The target was a RapZ C-terminal domain-containing protein from Nocardiopsis: MNTLPEDLSGLTDRGAIKVLITSFGALHQDPPSGDAITVDLTKALHNPHTDPKMRTLTGLDHAVRRHMETTPGSRAVVERTVDRVLAAMAYHDGHGELTEVHVYCQGGRHRSVWVAEETAAHLRALGIGVEVEHRHIFRGVVQP

The starting binder was an antibody Fv, with heavy (HC) and light (LC) chains each numbered sequentially: VH: QITLKESGPTLVKPTQTLTLTCTVSGFSLADYHMHWIRQPPGKALEWLGVITRFGHKNYNAAFMSRLTITKDNSKNQVVLTMNNMDPVDTATYYCARYDSDIQYLDYWGQGTLVTVSS VL: DIQMTQSPSSLSASVGDRVTITCKASQDISNYLAWYQQKPGKAPKLLIYDGSNRYTGVPDRFSGSGYGTDFTFTISSLQPEDIATYFCQQAKSPPLTFGQGTKLEIK

This is the structural model for those sequences.
Amino acid sequence: MNTLPEDLSGLTDRGAIKVLITSFGALHQDPPSGDAITVDLTKALHNPHTDPKMRTLTGLDHAVRRHMETTPGSRAVVERTVDRVLAAMAYHDGHGELTEVHVYCQGGRHRSVWVAEETAAHLRALGIGVEVEHRHIFRGVVQP
Amino acid sequence: QITLKESGPTLVKPTQTLTLTCTVSGFSLADYHMHWIRQPPGKALEWLGVITRFGHKNYNAAFMSRLTITKDNSKNQVVLTMNNMDPVDTATYYCARYDSDIQYLDYWGQGTLVTVSS
Amino acid sequence: DIQMTQSPSSLSASVGDRVTITCKASQDISNYLAWYQQKPGKAPKLLIYDGSNRYTGVPDRFSGSGYGTDFTFTISSLQPEDIATYFCQQAKSPPLTFGQGTKLEIK
Repeated sequence: MNTLPEDLSGLTDRGAIKVLITSFGALHQDPPSGDAITVDLTKALHNPHTDPKMRTLTGLDHAVRRHMETTPGSRAVVERTVDRVLAAMAYHDGHGELTEVHVYCQGGRHRSVWVAEETAAHLRALGIGVEVEHRHIFRGVVQP
Repeated sequence: QITLKESGPTLVKPTQTLTLTCTVSGFSLADYHMHWIRQPPGKALEWLGVITRFGHKNYNAAFMSRLTITKDNSKNQVVLTMNNMDPVDTATYYCARYDSDIQYLDYWGQGTLVTVSS
Repeated sequence: DIQMTQSPSSLSASVGDRVTITCKASQDISNYLAWYQQKPGKAPKLLIYDGSNRYTGVPDRFSGSGYGTDFTFTISSLQPEDIATYFCQQAKSPPLTFGQGTKLEIK
């Protein structure tokens, strides 16, 4: 847990993007391209879409964020993703490359959006520049 | 109901190690990042470092050779350790909570004055 | 490191006055700036974040504006309870850095 670099000063500047996190939905058959750290949520976290109040919301809305924080496994997924990103950053920054993260669930509106945002917020708290793209957040709900 | 309280010695001799404890209530350290900041008399606040909810750390380069931040979530405590204290380290020391939703420090302790002199 | 230069260092004003305090960053910090209020012997309180957003419970007489390097904090109608030191903080890049503060007094 605490084996990651303690000195992040060479990687810190919120305006200097070092990490790009893209959320998407597997059901849209439109994944982002390129090499990335891949975070597969399709079977890992409970889908809030089954709650009628949450169907029209996204992982940016407070109600979904509250649900995700209390969902079993959600904290562990974010923690593991952060650890993977921090481990990769020294390599990618030394090669002049962004560290890219692809996070996906089935629909790309709730779980993947929340995980992407929480990971980004954590990295930004360390002073790391992170850009987040939500590829399918405004697409219609796709039935599995 | 959110409170942060810094505690520890108020007088430290030069070369000694300072240990300060921030005890929190009203929230879980598993959910929030925690910062240490100090203010030397008559000067601007100085950021010392952060320990994240998951235990990752980033320290101010000016202090990183002698600074350690640790925490114990079960005791609601965040601990600052600073080695080799010098009279220029005389300051009021604060702990502060980072709210990841807004991404800023929203609650601070009232601070504890630490004087470094022989 | 990003230096924050705050002015004025002190200010006296009457109840009801409009009060303006400025911070200038040594480099572009986008809108990553917060304003705090600190009364003597008390913890700092967050008033404004992201340059212009009021924190929960903060009266609407407090406002912030600016982008890039130049930021302004305003109290639209000064109240007696607003006696405090006000300071800015950039949140773009560690080390986090703070303005020197503006001590506000009532005439």

All structures and effects described here were predicted rather than measured, and real binding may differ.

When HC R53K was applied, predicted binding stayed about the same, and the starting design remained the parent sequence. In CDR-H2, the arginine had formed salt bridges with target E69 and E118 and rested against H122, although it lay near the like-charged R75. The lysine paired with target D83 in a different pose, so the similar outcome did not mean that the two side chains did the same job.

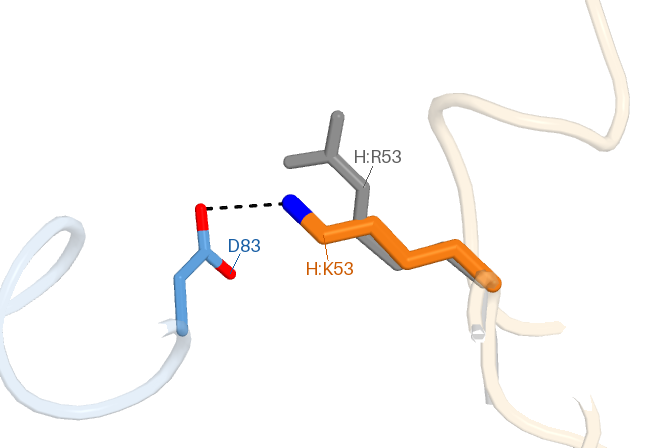
HC R53K with the old binder laid onto the new pose, showing the old side chain in gray, the new one in orange and target D83 in blue. Only one of the repeated predictions is pictured each time, with dashes for its possible hydrogen bonds; the text counts only contacts that most of the models share.

Binding was modelled for HC D31K, which hurt it. The CDR-H1 aspartate had sat close to target E69, so reversing its charge might have replaced repulsion with attraction. However, the lysine found no stable partner and the binder adopted another pose. The mutation was not kept.

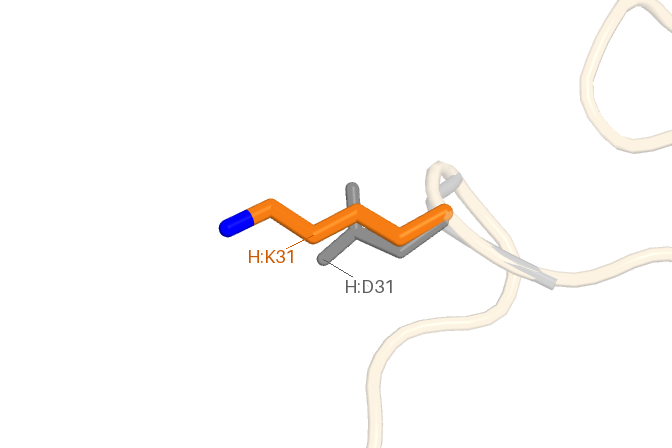
HC D31K with the old binder laid onto the new pose, and no target residue near enough to be drawn.

The HC Y98F substitution enhanced predicted affinity and entered the parent sequence. The CDR-H3 tyrosine had packed against target A125, whereas the phenylalanine held no steady contact in this design. Elsewhere, HC K57 gained contact with target N2. Removing the hydroxyl may have suited the nonpolar surface near A125, but the contacts did not clearly explain the gain.

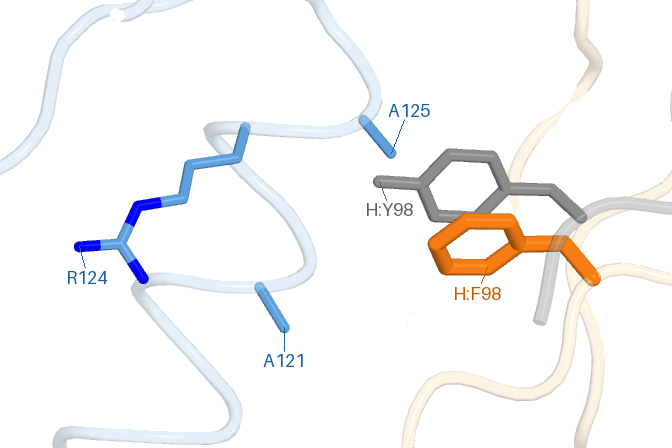
HC Y98F with target A121, R124 and A125.

HC S100H moved predicted binding essentially nowhere and was not retained. The CDR-H3 serine had only grazed target E118 and A121, while the histidine formed a hydrogen bond with E118. Losses elsewhere may have offset this bond: HC K57 gave up its packing and backbone hydrogen bond with target N2, and LC Y32 no longer lay against target R14.

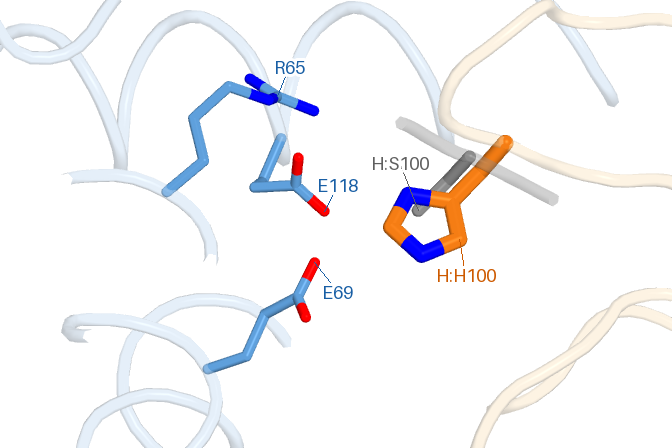
HC S100H with target R65, E69 and E118.

The computed effect of HC D31Y on binding was neutral, leaving the parent sequence unchanged. The tyrosine removed the negative charge near target E69 and leaned against R75. HC D101 also gained contact with target H62, while HC K57 lost its packing against target N2. Thus, neither replacement at HC position 31 benefited overall from relieving the apparent repulsion.

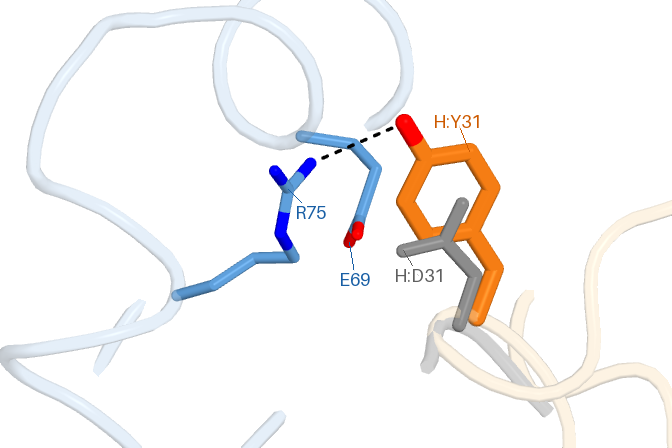
HC D31Y with target E69 and R75.

The HC V50I variant showed better predicted binding and became the parent sequence. The CDR-H2 valine had scarcely reached target A125, whereas isoleucine, larger by one carbon, packed against this helical residue. HC Q103 gained a hydrogen bond to the backbone of target A121 and HC N58 met target L8, although HC K57 lost its contacts with target N2. The added bulk probably filled a small gap beside the helix.

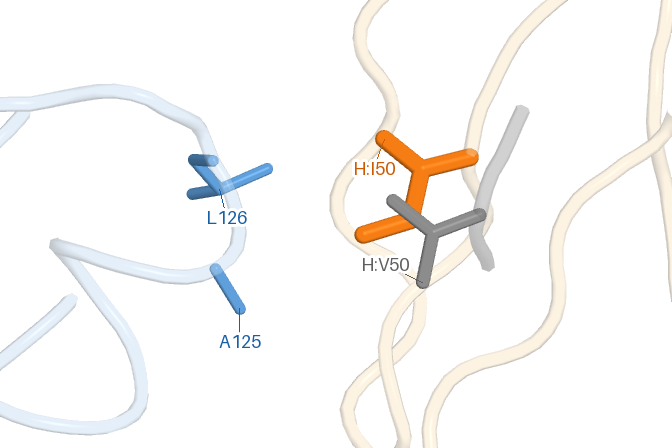
HC V50I with target A125 and L126.

When HC D101G was applied, binding was expected to persist largely unchanged, and the mutation was not carried forward. The CDR-H3 aspartate had formed a salt bridge with target R65, and glycine offered no lasting contact in its place. The bridge therefore seemed to contribute little net benefit, as can happen when pairing charges costs them their interactions with water.

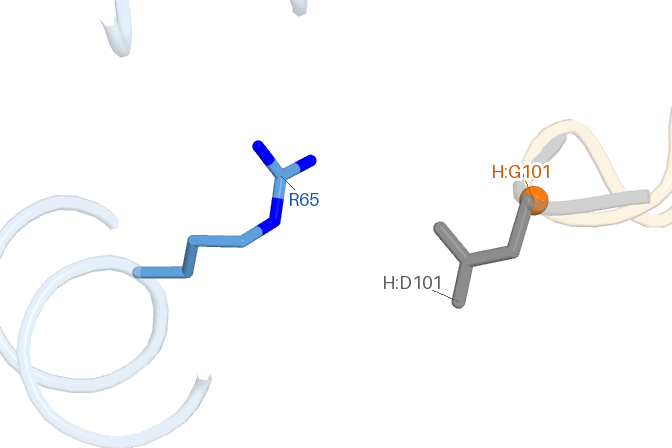
HC D101G with target R65.

Binding was computed for LC K92R, which hurt it severely, so the lysine was kept. In CDR-L3, that lysine had formed a salt bridge with target D13 and a backbone-to-backbone hydrogen bond with R14. The arginine instead lay near the like-charged target R124 in a shifted pose, and HC H56 lost its packing against target N2, H122 and L126. Positive charge alone was apparently insufficient at this position.

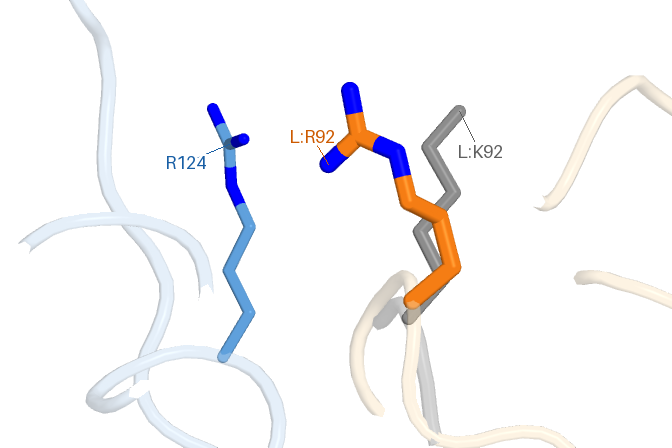
LC K92R with target R124, the old binder laid onto the new pose.

The LC K92N substitution greatly reduced predicted affinity and was discarded. The short, neutral asparagine kept neither the salt bridge to target D13 nor the backbone bond to R14, and merely brushed R124 in a different pose. This suggested that the lysine helped hold CDR-L3 against that target loop.

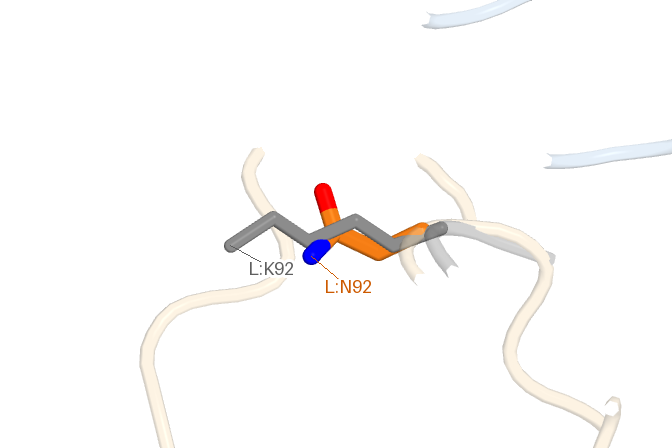
LC K92N with the old binder laid onto the new pose, and no target residue within drawing range.

The predicted effect of HC T52Q on binding was strongly negative, and the threonine stayed. This CDR-H2 residue had hydrogen-bonded to target H122 while fitting against H122 and L126. The glutamine variant could not be placed reliably on the target, so its contacts were unknown. A longer side chain may simply not have fitted so close to the helix.

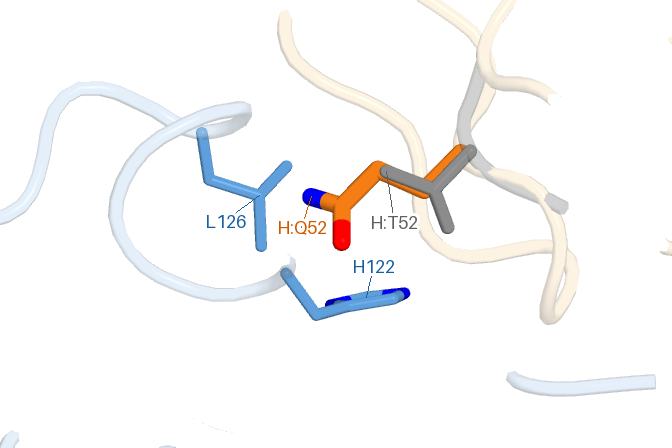
HC T52Q with target H122 and L126, the variant laid onto the earlier design's pose.

The LC Y32W variant showed better modelled binding and was adopted as the parent sequence. The CDR-L1 tyrosine had packed against target R14, and the tryptophan covered G15 as well. LC K92 added packing against target D13 and HC K57 formed a backbone hydrogen bond with target L4, while HC N58 left target L8. The broader indole ring probably gave the target loop more surface to rest on.

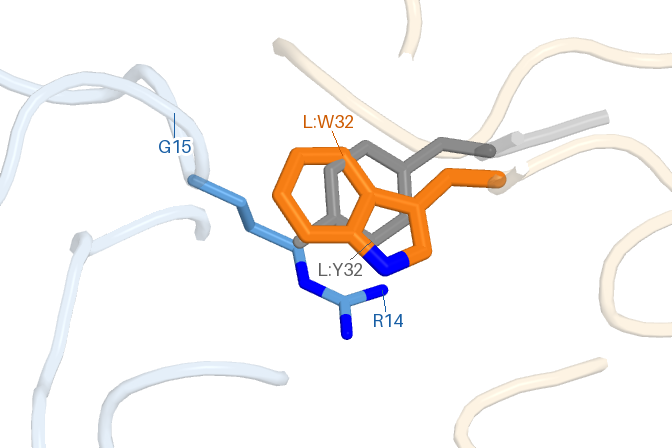
LC Y32W with target R14 and G15.

When HC Q103E was applied, predicted binding weakened, and the mutation was dropped. The CDR-H3 glutamine had hydrogen-bonded to the backbone of target A121 and A125. Glutamate formed salt bridges with target R14 and R124 instead, while HC R53 lost its bridges to target E69 and E118, and HC D31 no longer lay near E69. Unlike an amide, a carboxylate cannot donate hydrogen bonds to backbone carbonyls, and the new charge pairs apparently did not repay the losses.

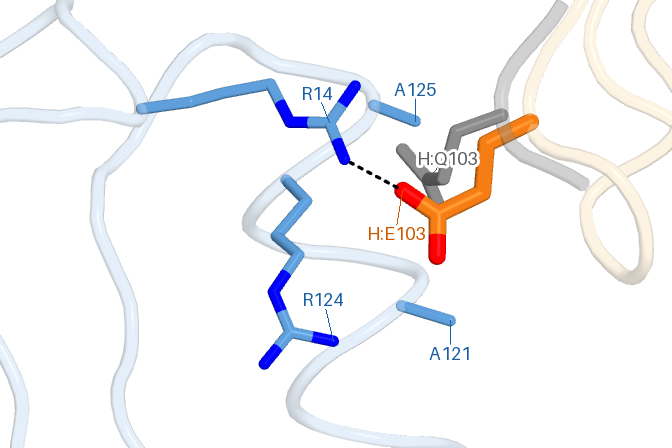
HC Q103E with target R14, A121, R124 and A125.

Binding was modelled for the reversion HC I50V, which hurt it greatly, so isoleucine was retained. Valine again made only marginal contact with target A125. HC F98, which packed against A125 in the parent sequence, lost that contact, and HC Q103 exchanged its hydrogen bond to the target A121 backbone for simple packing. HC N58 moved its packing from target L4 to L126. The isoleucine thus appeared to support neighbouring contacts as well as its own.

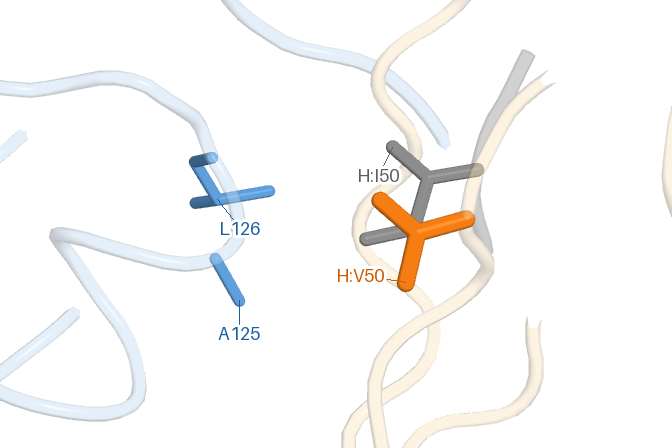
HC I50V with target A125 and L126.

The HC G55A substitution sharply reduced computed affinity and was not kept. The CDR-H2 glycine had only skimmed target N2, and the alanine had no persistent contact in what was a different pose. So faint a contact could hardly explain the loss. Glycine may have allowed a backbone turn that positioned the flanking HC F54 and H56.

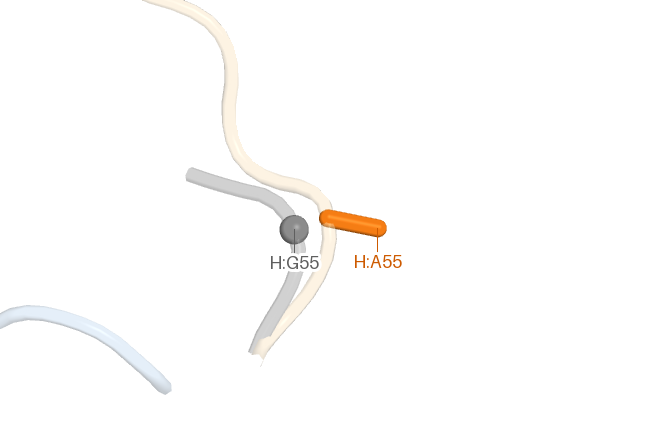
HC G55A with the old binder laid onto the new pose, and no target residue close enough to appear.

LC K92W pushed predicted binding downward and was rejected. The tryptophan preserved a backbone hydrogen bond to target R14 and packed against R14 and G15, but it lacked the lysine's salt bridge and packing with D13. Also lost were the contact of HC H33 with target A125, the bridge from HC R53 to target E118, and the backbone bond between HC K57 and target L4. Aromatic surface seemed an inadequate substitute for these interactions.

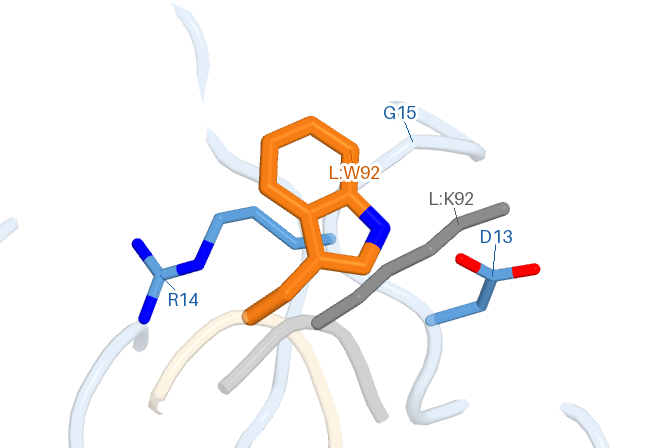
LC K92W with target D13, R14 and G15.

The predicted effect of LC K92R, now in the parent sequence carrying LC W32, was strongly negative, and the mutation was not kept. The lysine had engaged target D13 and the R14 backbone, whereas the arginine variant yielded no dependable binding geometry. Its poor outcome in both backgrounds suggested that the bulky, flat guanidinium group could not stand in for the lysine's compact amine.

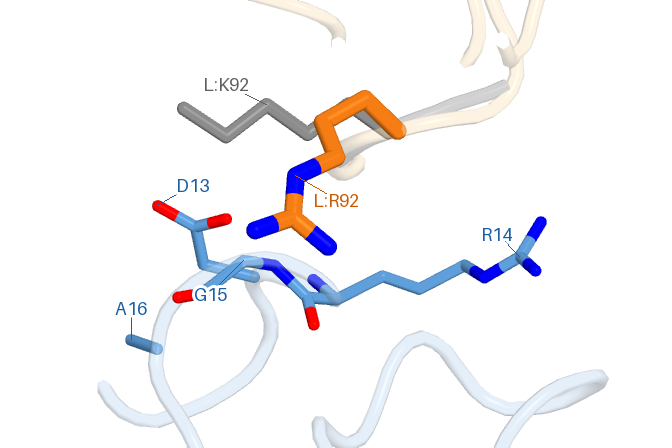
LC K92R with target D13, R14, G15 and A16, the variant laid onto the earlier design's pose.

The best design overall carried HC V50I/Y98F and LC Y32W. It was predicted to bind far better than the starting design, and its interface was modelled with confidence.

Its sequence was: VH: QITLKESGPTLVKPTQTLTLTCTVSGFSLADYHMHWIRQPPGKALEWLGIITRFGHKNYNAAFMSRLTITKDNSKNQVVLTMNNMDPVDTATYYCARFDSDIQYLDYWGQGTLVTVSS VL: DIQMTQSPSSLSASVGDRVTITCKASQDISNWLAWYQQKPGKAPKLLIYDGSNRYTGVPDRFSGSGYGTDFTFTISSLQPEDIATYFCQQAKSPPLTFGQGTKLEIK

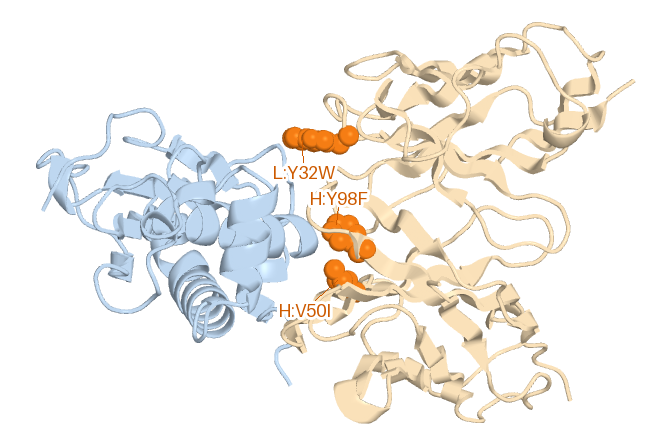
The whole final complex, with the target in pale blue, the binder in pale orange and the side chains that differ from the start as orange spheres.

Taken together, the predictions favored close packing on two target surfaces. Along the helical stretch from A121 to L126, they favored isoleucine at HC 50, phenylalanine at HC 98, a small hydrogen-bonding threonine at HC 52 and a neutral amide at HC 103. HC H33, F54 and H56 surrounded target H122, but were not varied. On the target loop from T12 to G15, the preference was for a broad aromatic ring at LC 32 and for lysine at LC 92, paired with target D13. The changes to avoid were valine at HC 50, glutamine at HC 52, alanine in place of HC G55, an acid at HC 103, and arginine, asparagine or tryptophan at LC 92. Altering polar contacts at HC 31, 53, 100 and 101 brought no predicted gain, and lysine at HC 31 was harmful. The predicted gains came from conservative changes to hydrophobic and aromatic side chains that preserved the pose.